The target was a HutD/Ves family protein from Pseudohalocynthiibacter.

Target sequence: MMRIVSSDQFRTSRWKNGGGLTHEIEKEEDSLGLVWRLSVAEVASDGPFSSFPGLTRILTVIDGAGLDLVHADGTINALPLTPVRFSGALPVEGRLIGGKILNFNAIFDEAKVRISVAVLRSSDDFPSDFEACGQFVLYCIAGEMQIEGQCVAPGDAAFFDTNPNRAIISENACALLVMLQKRS

Starting minibinder: MKYYFNNFEAKYDEKKDAYYFTTPAGLKIFLKEEDGKLYAWVDLPGYDKKYELKSKYKLVKKK

The predicted pose of the binder on its target:
């Protein structure tokens, strides 16, 4: 059964420096701390990114020209619709390639969960190596998606216990598919 | 002579009269100079908004 979290249900927090906003979609914690968190962040200016020691981050620019993440040993090019994975402990400075961006974030403890992110532009983009069962999230970036007789619109996150590879992705639509696999 | 955007080799598309490079995800990003400014857009219908780039990002000719 699909569960939709609409963008007006996200929990919004403002960055201390005023340089951005974070819209938390959903998180899971255990008695020891964070297992995973999904969010959309607005980055309005160049500046340092928050540190998440012990966690892994997958960042995908979903609106805007992109972001360079500058660190001591080089630069990670977070280009549009191109997921980048890096350690949450890595000190990075974000430098906007153009104006303001939105980015989708998965921040997680790799000892507890494995997360994969794929970009879907059509039904042919569903990854063949994603599992059939598990926790899945479809996040609609543009256009719309139809699944189980319901519409998933831009800014909505739809949650599933099985791979939603039957979803119909409309012309001019774009989405992220997130697979979350608990490590046992 | 070749053109680059950052470290990506750019190719010319005659129909769009624009350069483009391909991301590691296989997505084309188009680049076109208009009125002294560089614009970029993703080659994806419905997601192809043009973005003005900061002036330090430019097409560079290299040997």
């Amino acid at each position: 059964m699909m569960r939709i979290v609409s963008s007006d249900q996200f929990r919004t927090s403002r960055w201390k420096n005023g340089g951005g906003l974070t819209h938390e979609i959903e998180k899971e914690e255990d008695s020891l701390g964070l297992v995973w968190r999904l969010s959309v962040a607005e980055v309005a200016s160049d500046g340092p990114f928050s540190s998440f020691p012990g966690l892994t981050r997958i960042l995908t620019v979903i609106d805007g020209a992109g972001l360079d993440l500058v660190h001591a040993d080089g630069t990670i090019n977070a280009l549009p619709l191109t997921p980048v994975r890096f350690s949450g402990a890595l000190p990075v400075e974000g430098r906007l390639i153009g104006g303001k961006i939105l980015n989708f974030n998965a921040i997680f403890d790799e000892a507890k969960v494995r997360i994969s992110v794929a970009v879907l532009r059509s039904s042919d983009d569903f990854p063949s190596d994603f599992e059939a069962c598990g926790q899945f999230v479809l996040y609609c970036i543009a256009g719309e998606m139809q699944i189980e007789g319901q519409c998933v619109a831009p800014g909505d996150a739809a949650f599933f216990d099985t791979n939603p590879n039957r979803a119909i992705i409309s012309e001019n639509a774009c989405a992220l598919l997130v697979m979350l696999q608990k490590r046992s | 002579m070749k053109y680059y955007f950052n470290n990506f080799e750019a190719k010319y598309d005659e129909k769009k009269d624009a350069y483009y490079f391909t991301t590691p995800a296989g997505l084309k990003i188009f680049l076109k100079e208009e009125d002294g400014k560089l614009y970029a857009w993703v080659d994806l219908p419905g997601y192809d908004k043009k973005y003005e780039l900061k002036s330090k990002y430019k097409l560079v000719k290299k040997k």

All structures and binding outcomes here were computed by a model, and none was measured.

## Mutant 1: D48P+E52P

With D48P+E52P, binding was predicted to be comparable to that of the starting design, which remained the incumbent. In the binder, position 48 made no lasting contact either way, and Pro52 only grazed target Gly98 and Gly99, as Glu52 had. These peripheral loop positions apparently tolerated proline's restricted backbone.

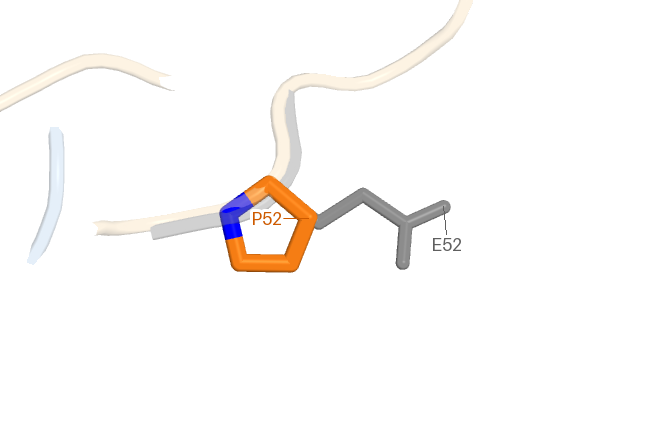
E52P, with the old side chain gray and the new one orange; target residues, blue in close-ups, are too distant to appear here. Each close-up shows one of several predicted models, with close polar atoms joined by dashes; the description keeps to bonds found in a majority of the models.

## Mutant 2: F8Y+L27I

Next to the incumbent, F8Y+L27I was predicted to bind far better, and both mutations were carried forward. Binder Tyr8 still lay against target Leu79, and Ile27, on strand 4, against target Leu81 and Arg121.

The gains appeared elsewhere: the backbone of binder Gly26 hydrogen-bonded to target Arg121, while binder Thr23 and Pro45 met target Thr82 and Asn172. Beta-branched isoleucine suits strands and may have settled this region, although neither mutation was tested alone.

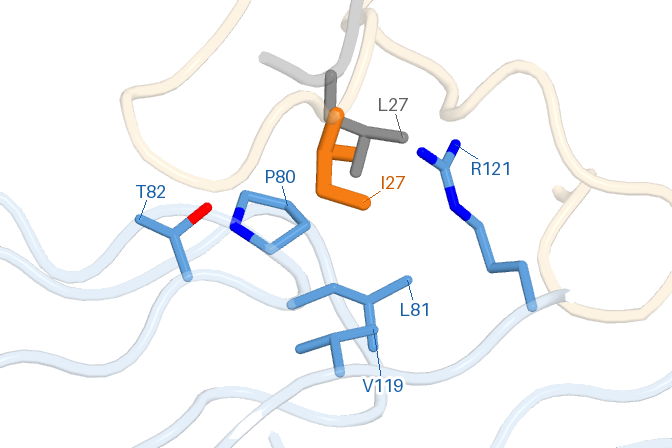
L27I with target Pro80, Leu81, Thr82, Val119 and Arg121.

## Mutant 3: Y47P+E52H

Once Y47P+E52H was made, the binder was expected to grip about as tightly as the incumbent, which stayed. Binder Tyr47 had reached from its loop to target Ile62, Asp63, Pro80 and Leu81 and hydrogen-bonded to the target backbone. Proline gave all that up, while binder His52 remained marginal. Binder Leu44 shifted from target Arg121 to Leu81, but the contacts did not really explain why the loss cost so little.

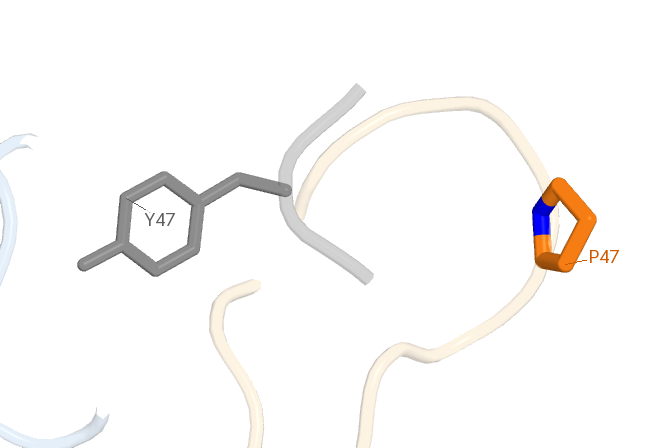
Y47P, with the old binder laid onto the new pose and no target residue near enough to draw.

## Mutant 4: P45A+Y57R

P45A+Y57R rendered the binder less potent in the prediction and was dropped. Binder Ala45 kept proline's contact with target Asn172. Arg57, however, lost the loop tyrosine's hydrogen bond to target Asp68 and its packing against Asp68 and Ile97. Binder Lys58 formed a salt bridge with that aspartate instead, apparently without making up the difference.

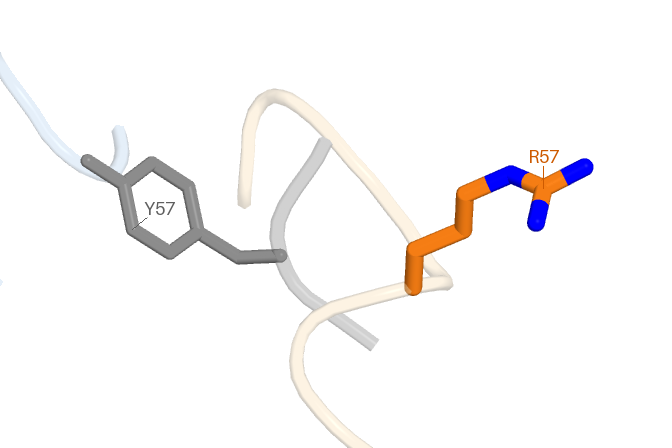
Y57R, with the old binder superimposed on the new pose and no target residue within drawing range.

## Mutant 5: F21V+Y47W+K49M+Y57A

With F21V+Y47W+K49M+Y57A, predicted binding was far poorer, and the incumbent stood. Two binder rings were replaced by short side chains: Val21 on strand 3 no longer reached target Leu79, and Ala57 lost target Asp68 and only brushed Ile97. Binder Trp47 packed near tyrosine's old site without its hydrogen bonds, and Met49 lost a faint contact with target Asp63. Reduced hydrophobic coverage was a plausible cause, but no single mutation could be blamed.

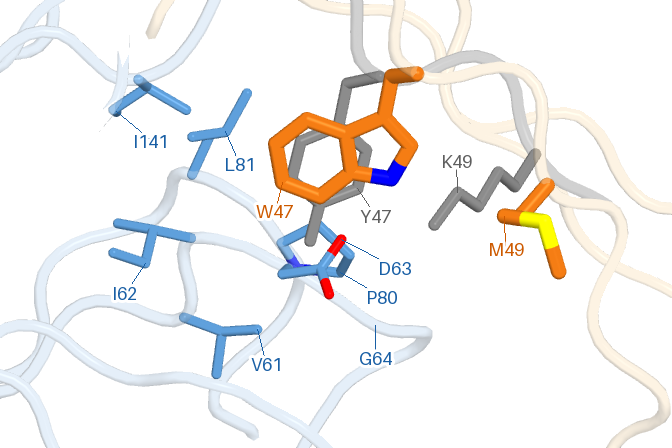
Y47W+K49M with target residues including Ile62, Asp63, Leu81 and Ile141.

## Mutant 6: P45Y+L53F

Compared with the incumbent, P45Y+L53F bound far worse in the model and was discarded. Both new loop rings found partners: binder Tyr45 left target Asn172 for Ile62 and Ile141, and binder Phe53 touched target Ala65 as well as Ile97. Meanwhile, binder Tyr47 lost target Ile62 and its bond to the Asp63 backbone, and binder Leu44 lost target Arg121. The added bulk may have displaced existing interactions.

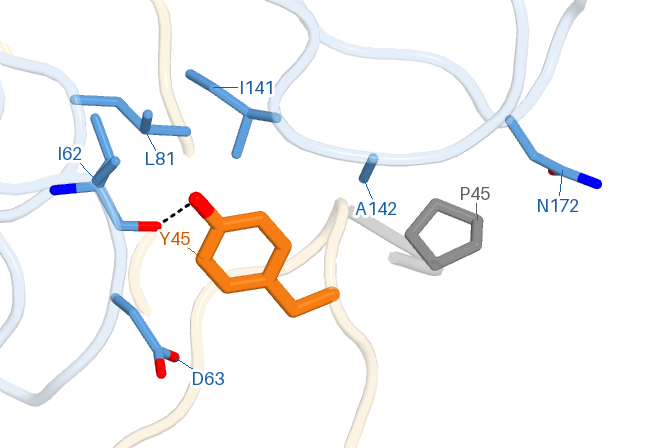
P45Y with target residues including Ile62, Ile141 and Asn172.

## Mutant 7: F5D+K56Q

After F5D+K56Q, the expected grip was looser than the incumbent's, so neither mutation was kept. Binder Gln56 removed a positive charge near target Arg95 but made no contact of its own. Binder position 5 went from grazing target Ile97 to grazing Thr75, and binder Tyr57 stopped packing against target Asp68. Swapping a ring for a charge may have unsettled these loops, outweighing any relief from repulsion.

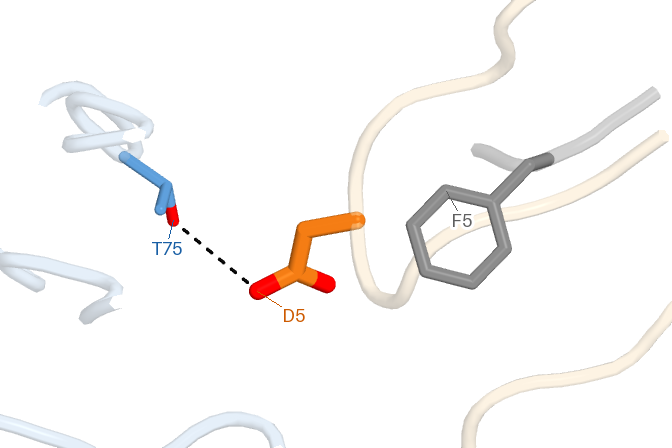
F5D beside target Thr75, with the old binder laid onto the new pose.

## Mutant 8: Y47F+Y51E+L53F+Y57L

Y47F+Y51E+L53F+Y57L was predicted to make the binder far less potent, leaving the incumbent in place. The model could not place this mutant reliably, so its contacts could not be interpreted. The three binder tyrosines had supplied hydrogen bonds to target Asp63, Gly64 and Asp68. Glutamate at binder position 51 might also have been repelled by target Asp63, but that was conjecture.

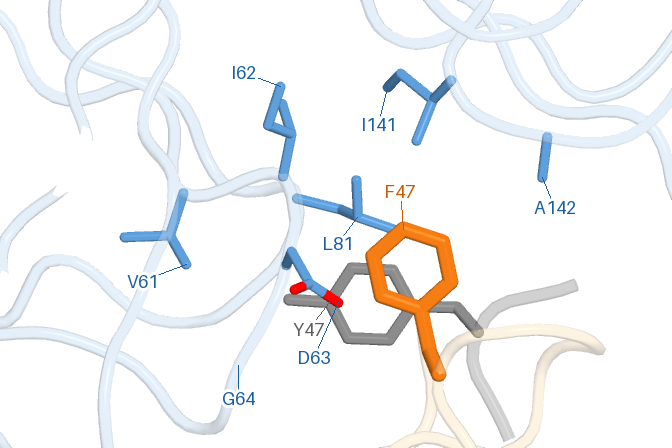
Y47F with target residues including Ile62, Asp63, Leu81 and Ile141.

## Mutant 9: V42T+Y51A

With V42T+Y51A, binding was predicted to be poorer, and the pair was rejected. Binder Tyr51 had lain over target Gly64 and Ala65, hydrogen-bonding to Asp63 and the Gly64 backbone. Alanine retained only a slight touch on target Ala65. On binder strand 5, the more polar Thr42 nearly lost target Pro80. Either loss could have mattered.

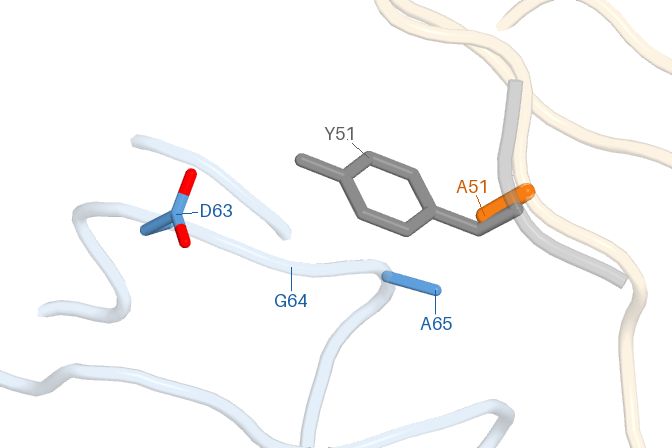
Y51A with target Asp63, Gly64 and Ala65.

## Mutant 10: T23G+L44V+Y47W+E52I

Against the incumbent, T23G+L44V+Y47W+E52I was computed to bind worse and was set aside. Without a side chain, binder Gly23 lost threonine's hydrogen bond and packing with target Thr82 and most of its contact with Leu79. Glycine may also have loosened strand 3. Binder Trp47 again lacked tyrosine's hydrogen bonds, Ile52 stayed peripheral, and Val44 added target Leu81. The bond from binder Gly26 to target Arg121 disappeared too.

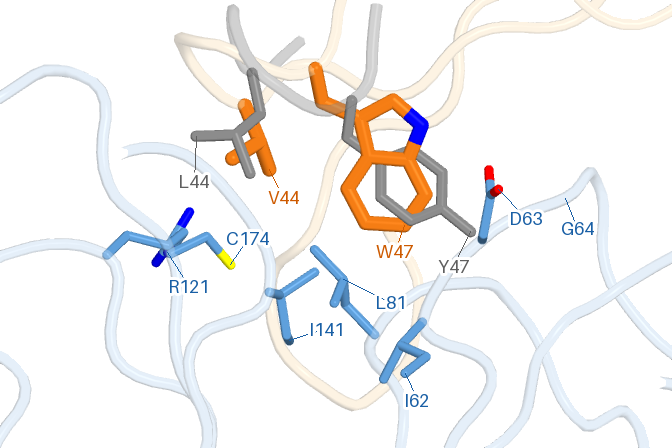
L44V+Y47W with target residues including Ile62, Leu81, Arg121 and Cys174.

## Mutant 11: P45N+K49H

Once P45N+K49H was introduced, the modelled grip loosened, and the incumbent held. Binder Asn45 kept target Asn172 and added a hydrogen bond to the Glu171 backbone, while binder His49 made no stable contact. Yet binder Gly26 and Leu44 lost their interactions with target Arg121, and binder Tyr47 lost target Ile62. Proline's rigidity may have been holding its neighbours in position.

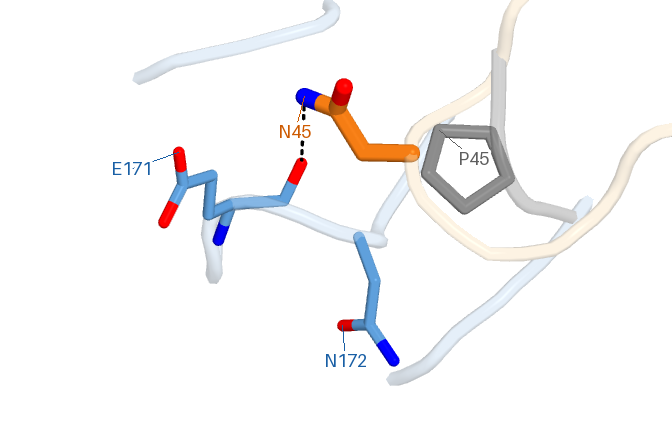
P45N with target Glu171 and Asn172.

## Mutant 12: F21Y+P24F+G46A+Y57F

F21Y+P24F+G46A+Y57F lowered predicted potency relative to the incumbent and was not retained. Binder Tyr21 kept target Leu79, binder Phe24 pressed against target Thr82, and binder Ala46 met target Ala142, Asn172 and Ala173. However, binder Phe57 held only target Ile97, having no hydroxyl for Asp68. Binder Pro45 also lost target Asn172, and binder Tyr47 its bond to target Gly64. The extra packing seemingly did not cover these losses.

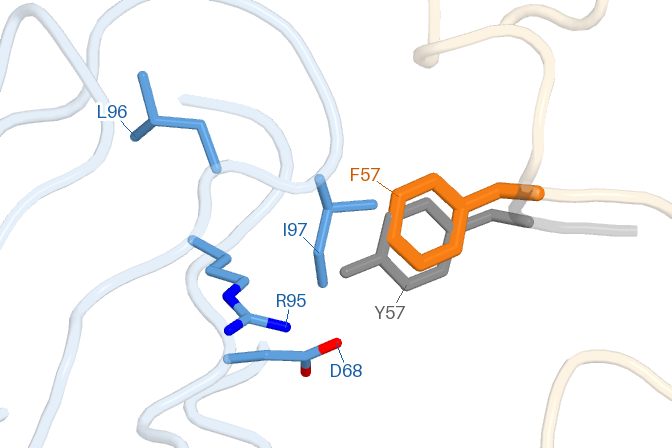
Y57F with target Asp68, Arg95, Leu96 and Ile97.

## Mutant 13: Y8I+Y47F

With Y8I+Y47F, binding was predicted to be better, and this mutant became the incumbent. Binder Phe47 gave up tyrosine's hydrogen bonds and settled against target Leu81, Ile141, Ala142 and Cys174, a nonpolar patch that plausibly suited a ring without a hydroxyl. Binder Ile8 only skimmed target Leu79, while nearby binder Asn6 gained a hydrogen bond to target Asp68. Either mutation could have contributed.

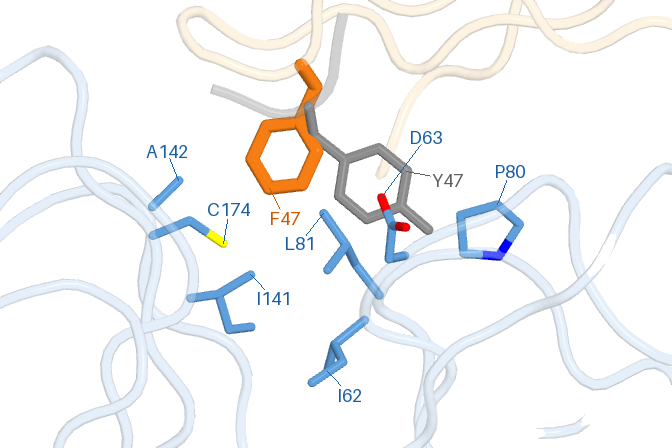
Y47F with target residues including Leu81, Ile141, Ala142 and Cys174.

## Mutant 14: N6K+Y57N

Next to the new incumbent, N6K+Y57N bound about equally well in the model and was not adopted. From its loop, binder Lys6 formed a salt bridge with target Asp68 and lay along Asn77, Leu79 and Ile97. Binder Asn57 left target Asp68 but kept Ile97 and hydrogen-bonded to its backbone. Lysine seemed to take over the tyrosine's role at the aspartate, although binder Thr23 lost target Leu79 and Thr82.

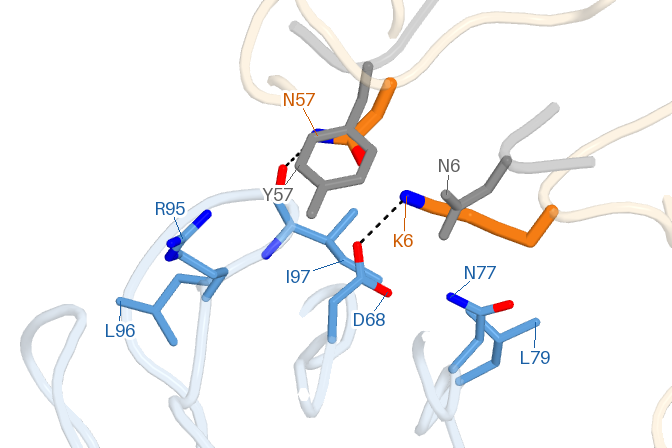
N6K+Y57N with target residues including Asp68, Asn77, Leu79 and Ile97.

## Mutant 15: N6K+I8Y

After N6K+I8Y, the binder was expected to hold about as tightly as the incumbent, which stayed. Binder Lys6 again paired with target Asp68, and binder Tyr8 restored packing against target Leu79. Neither brought an evident net benefit, perhaps because a surface salt bridge must repay the cost of stripping water from both charges.

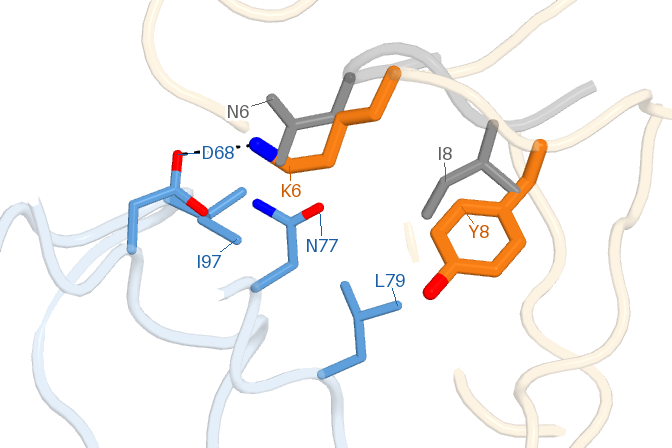
N6K+I8Y with target Asp68, Asn77, Leu79 and Ile97.

## Mutant 16: N6K+S55P+Y57N+K62R

N6K+S55P+Y57N+K62R made the binder more potent in the prediction, and all four mutations were carried forward. Binder Lys6 and Asn57 engaged target Asp68 and Ile97 much as in mutant 14, which had only tied. The additions, Pro55 in a binder loop and Arg62 on strand 6, made no persistent target contact, so the contacts did not explain the gain. Proline may have stiffened the loop running past target Ile97.

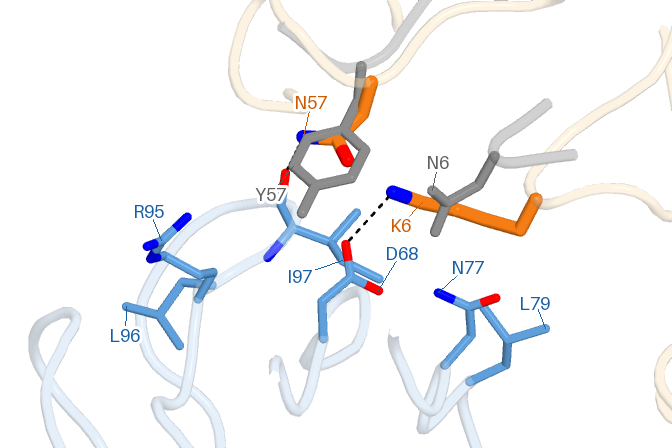
N6K+Y57N with target residues including Asp68, Asn77 and Ile97.

## Mutant 17: F47H+K56R

With F47H+K56R, predicted binding was comparable, and the incumbent remained. Binder His47 traded much of its nonpolar packing for hydrogen bonds to target Asp63 and the backbones of Ile62 and Ile141. Binder Arg56 replaced an unfavorable approach to target Arg95 with bonds to the Arg95 and Leu96 backbones and a salt bridge to Asp68. Lost packing, including that of binder Thr23, may have offset these polar gains.

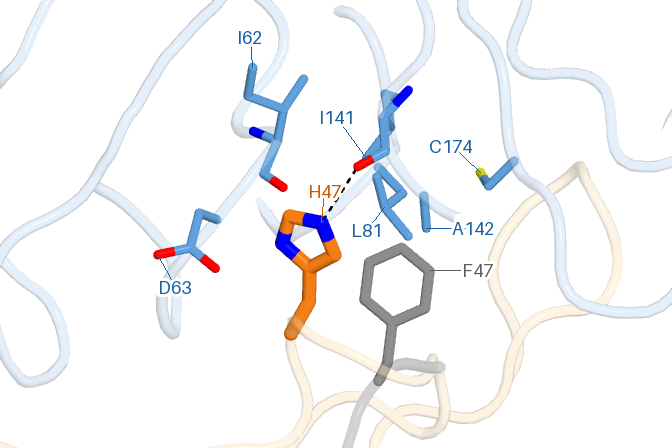
F47H with target residues including Ile62, Asp63, Leu81 and Ile141.

## Mutant 18: Y51W+E52Q+L53F+K56E

Beside the incumbent, Y51W+E52Q+L53F+K56E was predicted to bind far worse and was dropped. Binder Trp51 still covered target Gly64 and Ala65 and reached Pro80, but lost tyrosine's hydrogen bonds. Binder Phe53 also met target Ala65, possibly crowding that spot. Binder Gln52 stayed marginal, Glu56 formed no salt bridge with target Arg95, and binder Thr23 lost its contacts.

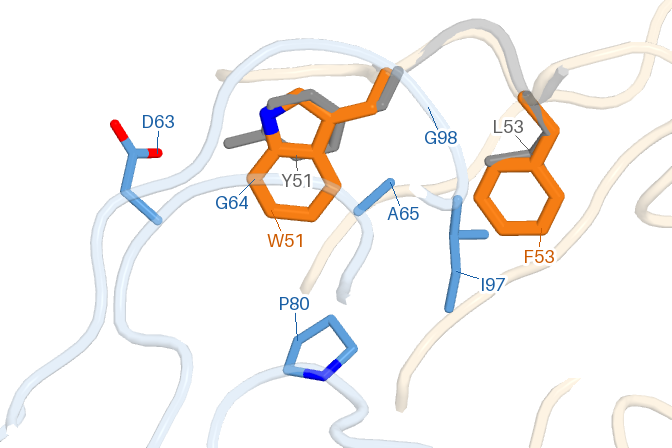
Y51W+L53F with target residues including Asp63, Gly64, Ala65 and Ile97.

## The final design

The best design overall was mutant 16, predicted to bind far better than the start, with a confidently modelled interface. It carried N6K+F8I+L27I+Y47F+S55P+Y57N+K62R.

Final sequence: MKYYFKNIEAKYDEKKDAYYFTTPAGIKIFLKEEDGKLYAWVDLPGFDKKYELKPKNKLVKRK

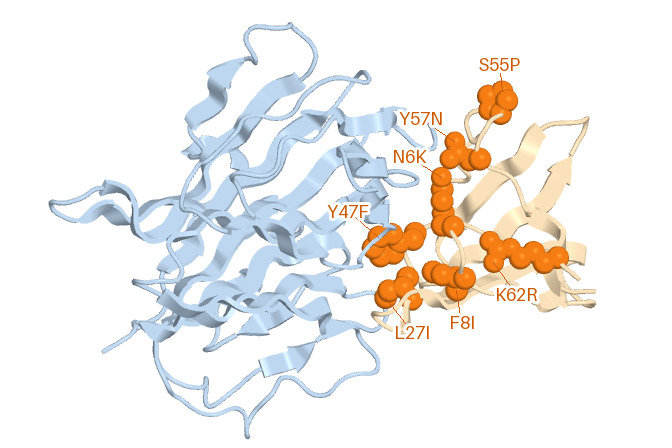
The final complex, with the target pale blue, the binder pale orange and side chains that differ from the start as orange spheres.

The predictions favored nonpolar binder residues over the target's hydrophobic surface: Ile27 on target Leu81, Ile29 and Val42 on target Pro80, and Phe47 against target Leu81, Ile141, Ala142 and Cys174, though position 47 also tolerated proline and histidine. Around these, they favored polar anchors: binder Tyr51 at target Asp63 and Gly64, binder Thr23 at target Thr82, and a partner for target Asp68, either binder Tyr57 or Lys6 accompanied by Asn57. Binder Lys54, never mutated, paired with target Asp46 and the Ile97 backbone.

They disfavored binders that replaced Tyr51 or Pro45, carried Trp47 or Phe53, or lost Tyr57 without the Lys6 and Asn57 pair, although each of those changes came with others. Extra contacts from larger side chains tended not to help predicted binding when established interactions were lost alongside them.